Student: The target is a bacterial nucleotidyltransferase domain-containing protein, with this sequence: MVKTKTEIRSIIEDSIRYLRNKISISSAYLFGSYASGTAGAWSDIDLAVFSRDADKMKIEDKAKLASELRLRCHTEVELHIFPQRALKEARTTNFYGYILKTGKKVF

The starting nanobody, numbered sequentially along its chain, is: QVQLQESGGGLVQAGGSLRLSCAASGSTSGIFYMGWYRQAPGKQRELVAVIFKRDIHYADSVKGRFTISRDNAKNTVYLQMDSLRPEDTAVYYCNAAQKLLGYSEYWGQGTQVTVSS

Tutor: Every structure and outcome here reflects a model's prediction of the interface rather than a laboratory measurement.

Student: The first round makes Y33V+F52H+H57Q in the nanobody. What happens?

Tutor: Predicted binding is reduced. Y33 in CDR1 lies against the target's F95 and Y98. In CDR2, F52 meets those same rings plus F31, G32 and D46, while H57 touches target Y98 and T102. The variant cannot be placed reliably. Lost aromatic surface may be why, but no single edit can be blamed. The starting design remains the baseline.

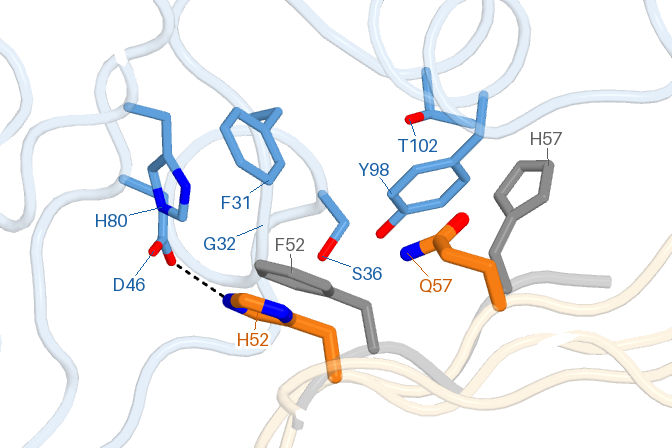
F52H and H57Q near target F31, D46, Y98 and T102, with old side chains gray, new ones orange and target residues blue. The close-ups each come from a single predicted structure, whose polar contacts are dashed; a bond that most other predictions lack is treated as absent in the text.

Student: What about K53I, in CDR2?

Tutor: It gives a predicted loss. K53 forms salt bridges with the target's D44, D46 and E78, and with isoleucine the model finds no dependable arrangement. That acidic cluster probably needs a positive partner, which a hydrocarbon side chain cannot supply.

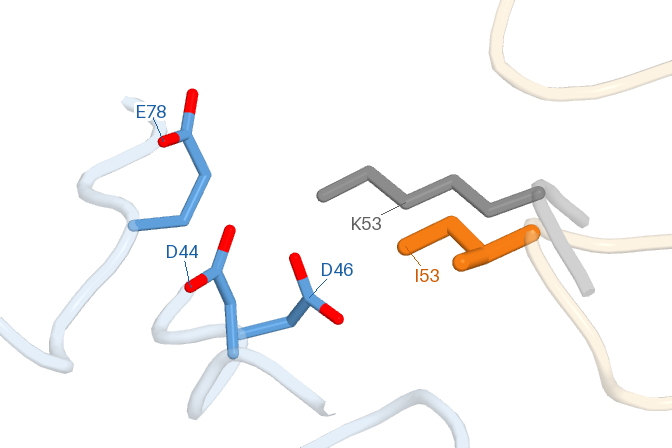
K53I beside target D44, D46 and E78.

Student: And Y33M on its own?

Tutor: Predicted binding is essentially unchanged. Methionine keeps tyrosine's contacts with target F95 and Y98, suggesting that a flexible nonpolar chain can stand in for the ring. Elsewhere, binder Y103 reaches target F82, while binder H57 loses target Y98. The baseline keeps Y33.

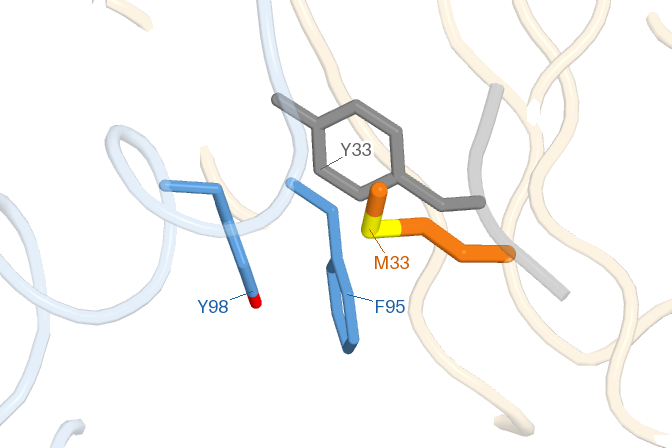
Y33M with target F95 and Y98.

Student: How does F32I, next door in CDR1, fare?

Tutor: It brings a large predicted gain and becomes the baseline. Both side chains touch target F95, but CDR3 makes new contacts: A97 meets F95 too, and K99 forms a salt bridge with target E78 and a hydrogen bond to the backbone of target L79. Binder H57 loses target Y98. The smaller, branched isoleucine may leave room for CDR3 to settle against the target.

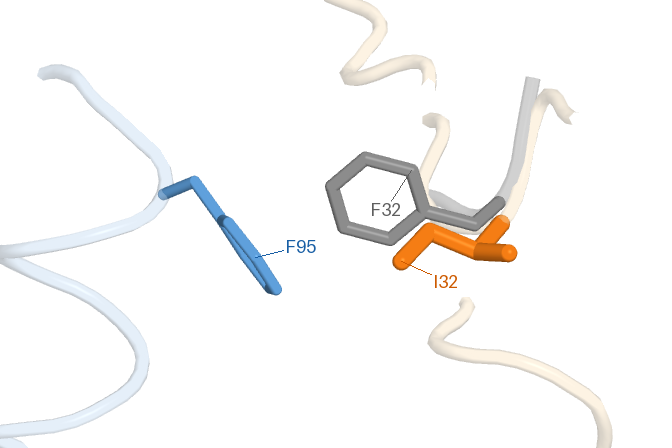
F32I next to target F95.

Student: What comes of F52N+D55S+Y103F?

Tutor: Predicted binding is sharply reduced, and the complex becomes uncertain. Asparagine removes the broadly connected ring at 52. Serine shortens CDR2's D55, which hydrogen bonds to target T38 and the S33 backbone. Phenylalanine lacks the hydroxyl with which CDR3's Y103 bonds to target H80. Any of these could contribute.

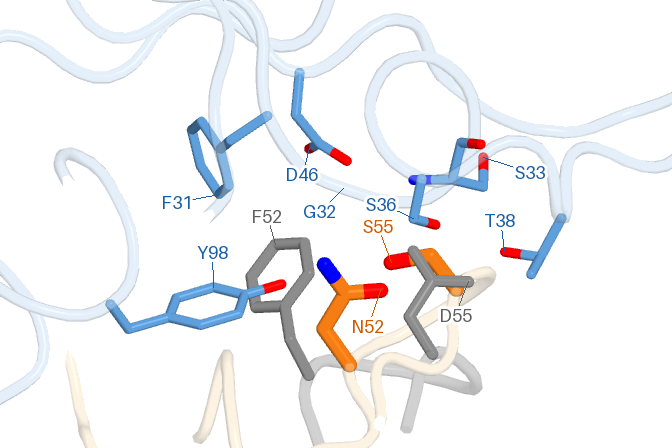
F52N and D55S among target F31, S33, T38, D46 and Y98.

Student: The next round tries I32V+Y33L+L101G. How does it compare?

Tutor: This is a predicted loss. V32 still touches target F95, and L33 still touches F95 and Y98. In CDR3, however, L101 rests against target I59, which glycine hardly reaches. Binder E105 picks up target N94. All three side chains shrink, so looser packing is plausible, though their effects cannot be separated.

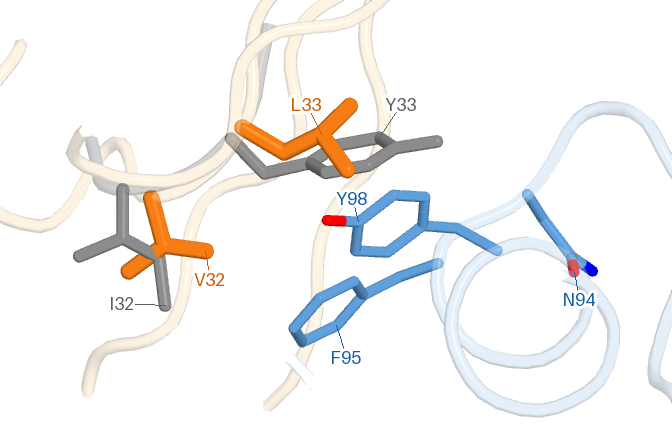
Y33L and I32V near target N94, F95 and Y98.

Student: And A97S+L101I+Y103L, all in CDR3?

Tutor: Predicted binding is reduced. S97 only grazes target F95, and I101 only grazes target I59, where the old residues make fuller contact. L103 keeps target F95 and adds Y96, but gives up H80 and F82. Binder K99 trades its links to target E78 and L79 for a hydrogen bond to H80. The loop seems to lose both nonpolar fit and polar anchoring.

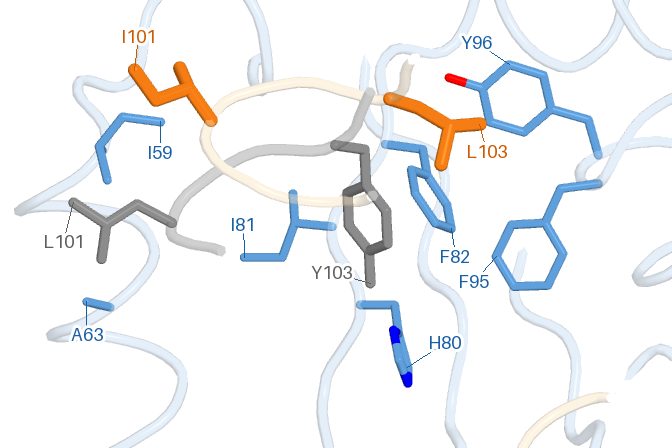
Y103L and L101I with target I59, H80, F82, F95 and Y96.

Student: What does F52L do?

Tutor: It causes a large predicted loss. Phenylalanine spans the target's F31, G32, D46, F95 and Y98, whereas the leucine variant has no trustworthy placement. Since leucine is also hydrophobic, the site probably depends on the ring's size and flat shape.

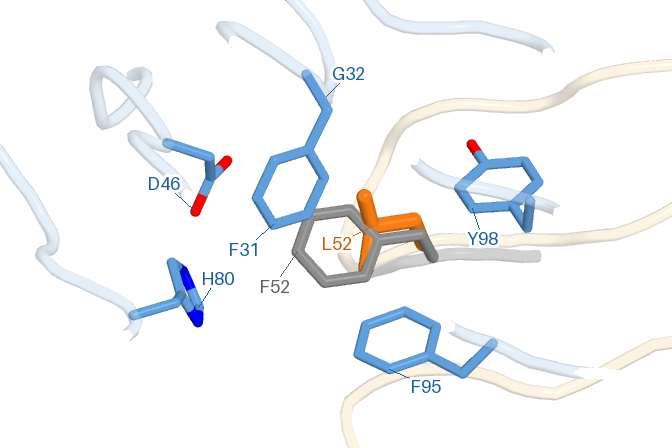
F52L among target F31, G32, D46, F95 and Y98.

Student: What about Y103M?

Tutor: Predicted binding is reduced. Methionine retains target F82 and F95 and adds Y96, but loses H80, hydrogen bond included. Binder K99 again lets go of target E78 and L79, now touching F82. Both variants with an aliphatic side chain at 103 show that release, so the tyrosine may help hold CDR3 in position.

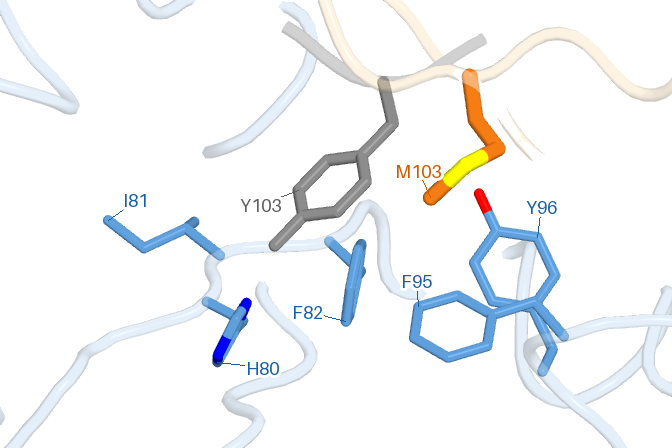
Y103M near target H80, F82, F95 and Y96.

Student: And F52S?

Tutor: The predicted loss is large, with no reliable model of the complex. Small, polar serine probably leaves empty the space that phenylalanine fills among target F31, F95 and Y98.

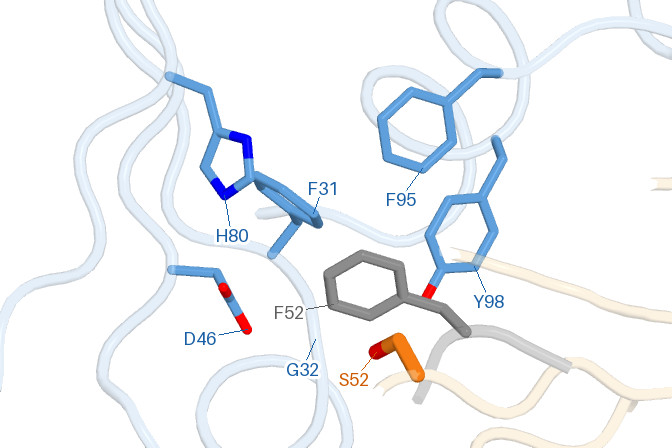
F52S with target F31, D46, F95 and Y98.

Student: How does G102A in CDR3 turn out?

Tutor: Predicted binding is about the same. Glycine and alanine both just brush target I59, so the extra methyl group seems to have little to do. The baseline keeps G102.

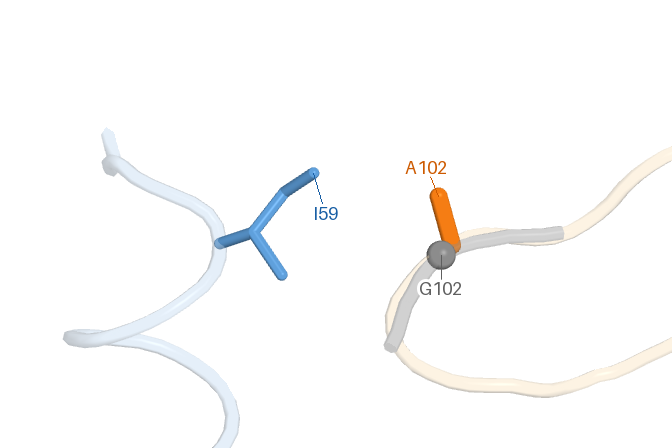
G102A near target I59.

Student: What is the outcome for D55F+L101D+Y103L?

Tutor: Predicted binding is greatly reduced, and the nanobody's position is unresolved. F55 cannot make aspartate's side-chain hydrogen bonds near target S33 and T38. D101 introduces a charge where leucine meets nonpolar target I59, and L103 cannot replace tyrosine's bond to target H80. Each is a plausible mismatch, but none is tested alone here.

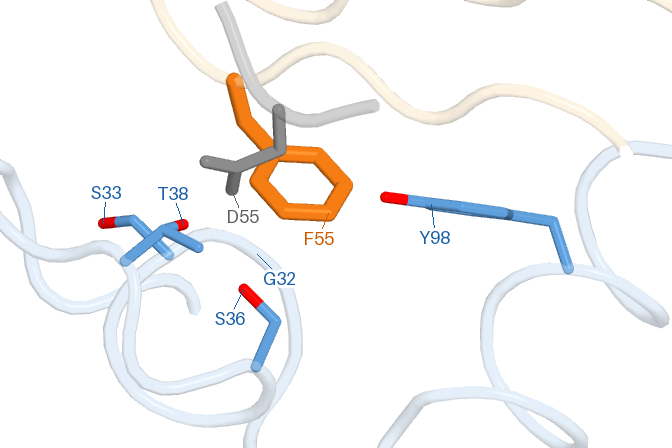
D55F beside target G32, S33, S36, T38 and Y98.

Student: What happens with Y33R?

Tutor: There is a large predicted loss. Tyrosine sits against target F95 and Y98, but with arginine no convincing complex emerges. Given that methionine is tolerated, the likely problem is a bulky, charged group in a nonpolar spot.

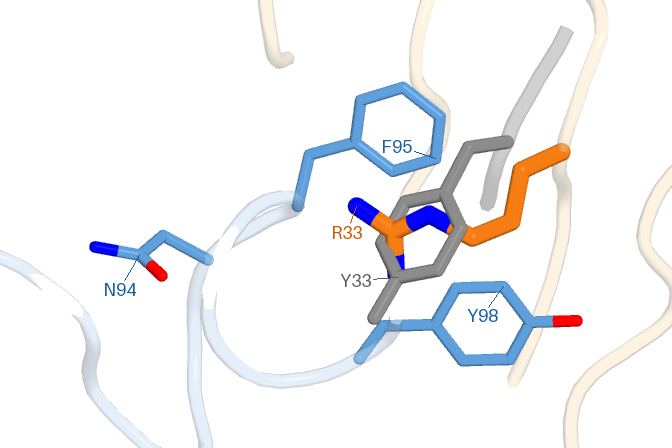
Y33R near target N94, F95 and Y98.

Student: And A97W?

Tutor: Predicted binding is improved, and the edit joins F32I in the baseline. Alanine touches only target F95, while tryptophan covers N94, F95 and Y96. Its broad ring system probably buries target surface that a methyl group leaves exposed.

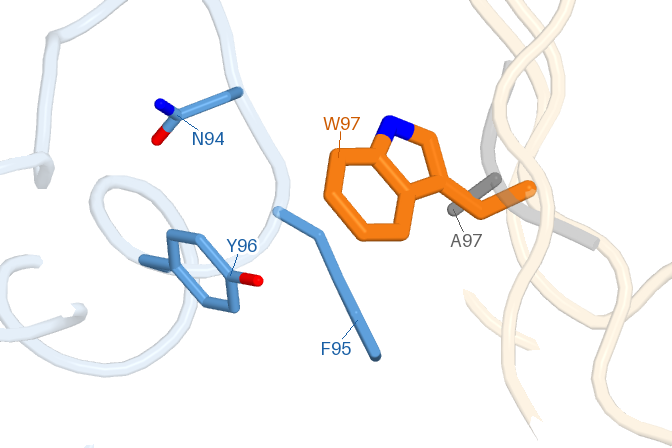
A97W with target N94, F95 and Y96.

Student: How about Y33F+F52Y+K99R?

Tutor: Together they give a large predicted gain, and all three enter the baseline. F33 keeps target F95 and Y98. Y52 preserves phenylalanine's contacts and adds hydrogen bonds to target D46 and H80. R99 holds target E78 and the L79 backbone as lysine does, though without lysine's contact with H80. Binder K53 loses its salt bridge to target D44. The new hydroxyl at 52 is an appealing explanation, but the credit belongs to the combination.

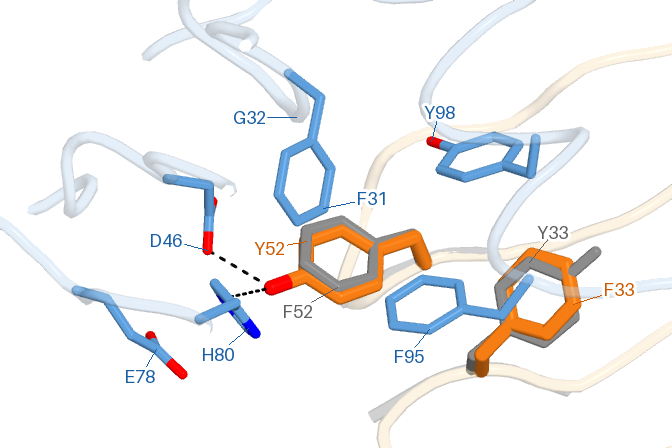
F52Y and Y33F among target F31, D46, H80, F95 and Y98.

Student: From there, what does F33W do?

Tutor: Predicted binding is strongly reduced. Tryptophan touches target F95 and Y98 just as phenylalanine does, and binder K53 even regains target D44, so the contacts do not explain it. The larger ring may crowd the site.

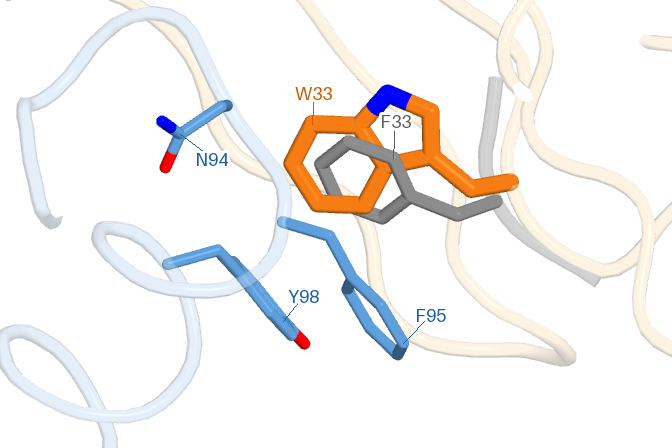
F33W near target N94, F95 and Y98.

Student: And G102D?

Tutor: Predicted binding is effectively unchanged. Aspartate makes fuller contact with target I59 than glycine does, but a charged group probably gains little from a nonpolar neighbour. G102 stays.

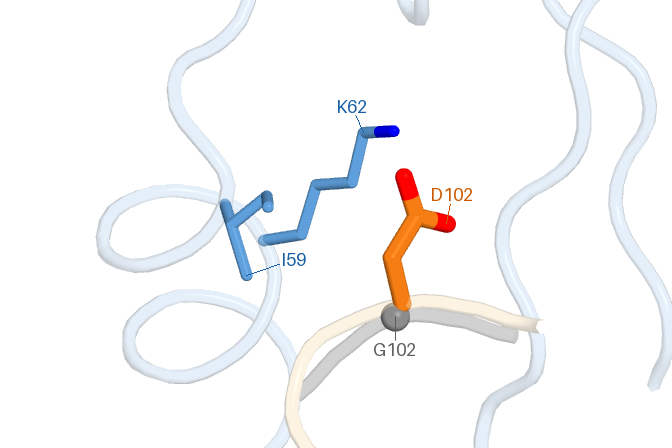
G102D with target I59 and K62.

Student: What about H57Y in CDR2?

Tutor: It results in a predicted loss, so the baseline keeps H57. Histidine touches target T102, and tyrosine reaches both T102 and K101. The contacts offer no clear reason for the decline, and show that touching more residues need not help.

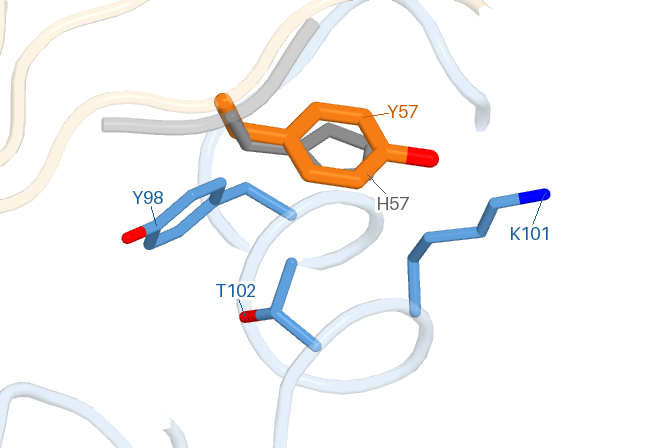
H57Y beside target Y98, K101 and T102.

Student: Which design is best overall?

Tutor: The one carrying F32I+Y33F+F52Y+A97W+K99R. Its predicted binding is greatly improved over the start, and its interface is modelled with confidence.

Its sequence is: QVQLQESGGGLVQAGGSLRLSCAASGSTSGIIFMGWYRQAPGKQRELVAVIYKRDIHYADSVKGRFTISRDNAKNTVYLQMDSLRPEDTAVYYCNAWQRLLGYSEYWGQGTQVTVSS

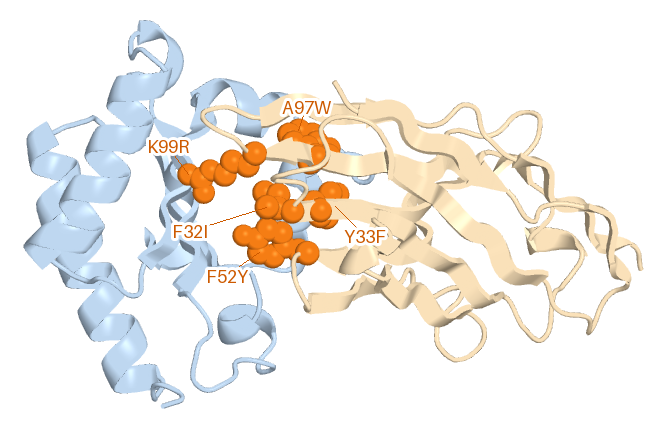
The whole final complex, with the target pale blue, the binder pale orange and side chains that differ from the start as orange spheres.

Student: So what does this target want from a binder?

Tutor: The predictions favor nonpolar cover for the aromatic patch around target F95 and Y98. On the binder, that means isoleucine rather than phenylalanine at 32, a medium-sized hydrophobic side chain such as phenylalanine at 33, and tryptophan at 97. Position 52 needs a six-membered aromatic ring, with tyrosine also reaching target D46 and H80. Tyrosine at 103 likewise combines packing with a hydrogen bond to H80.

They also favor positive charges facing the target's acids: binder K53 for D46 and E78, and lysine or arginine at 99 for E78. The best design retains D55 for hydrogen bonds around target S36 and T38, and L101 against target I59, though both are only edited in combinations. Position 102 tolerates glycine, alanine or aspartate.

The choices to avoid, as modelled, are leucine or serine at 52, arginine or tryptophan at 33, isoleucine at 53, methionine at 103 and tyrosine at 57.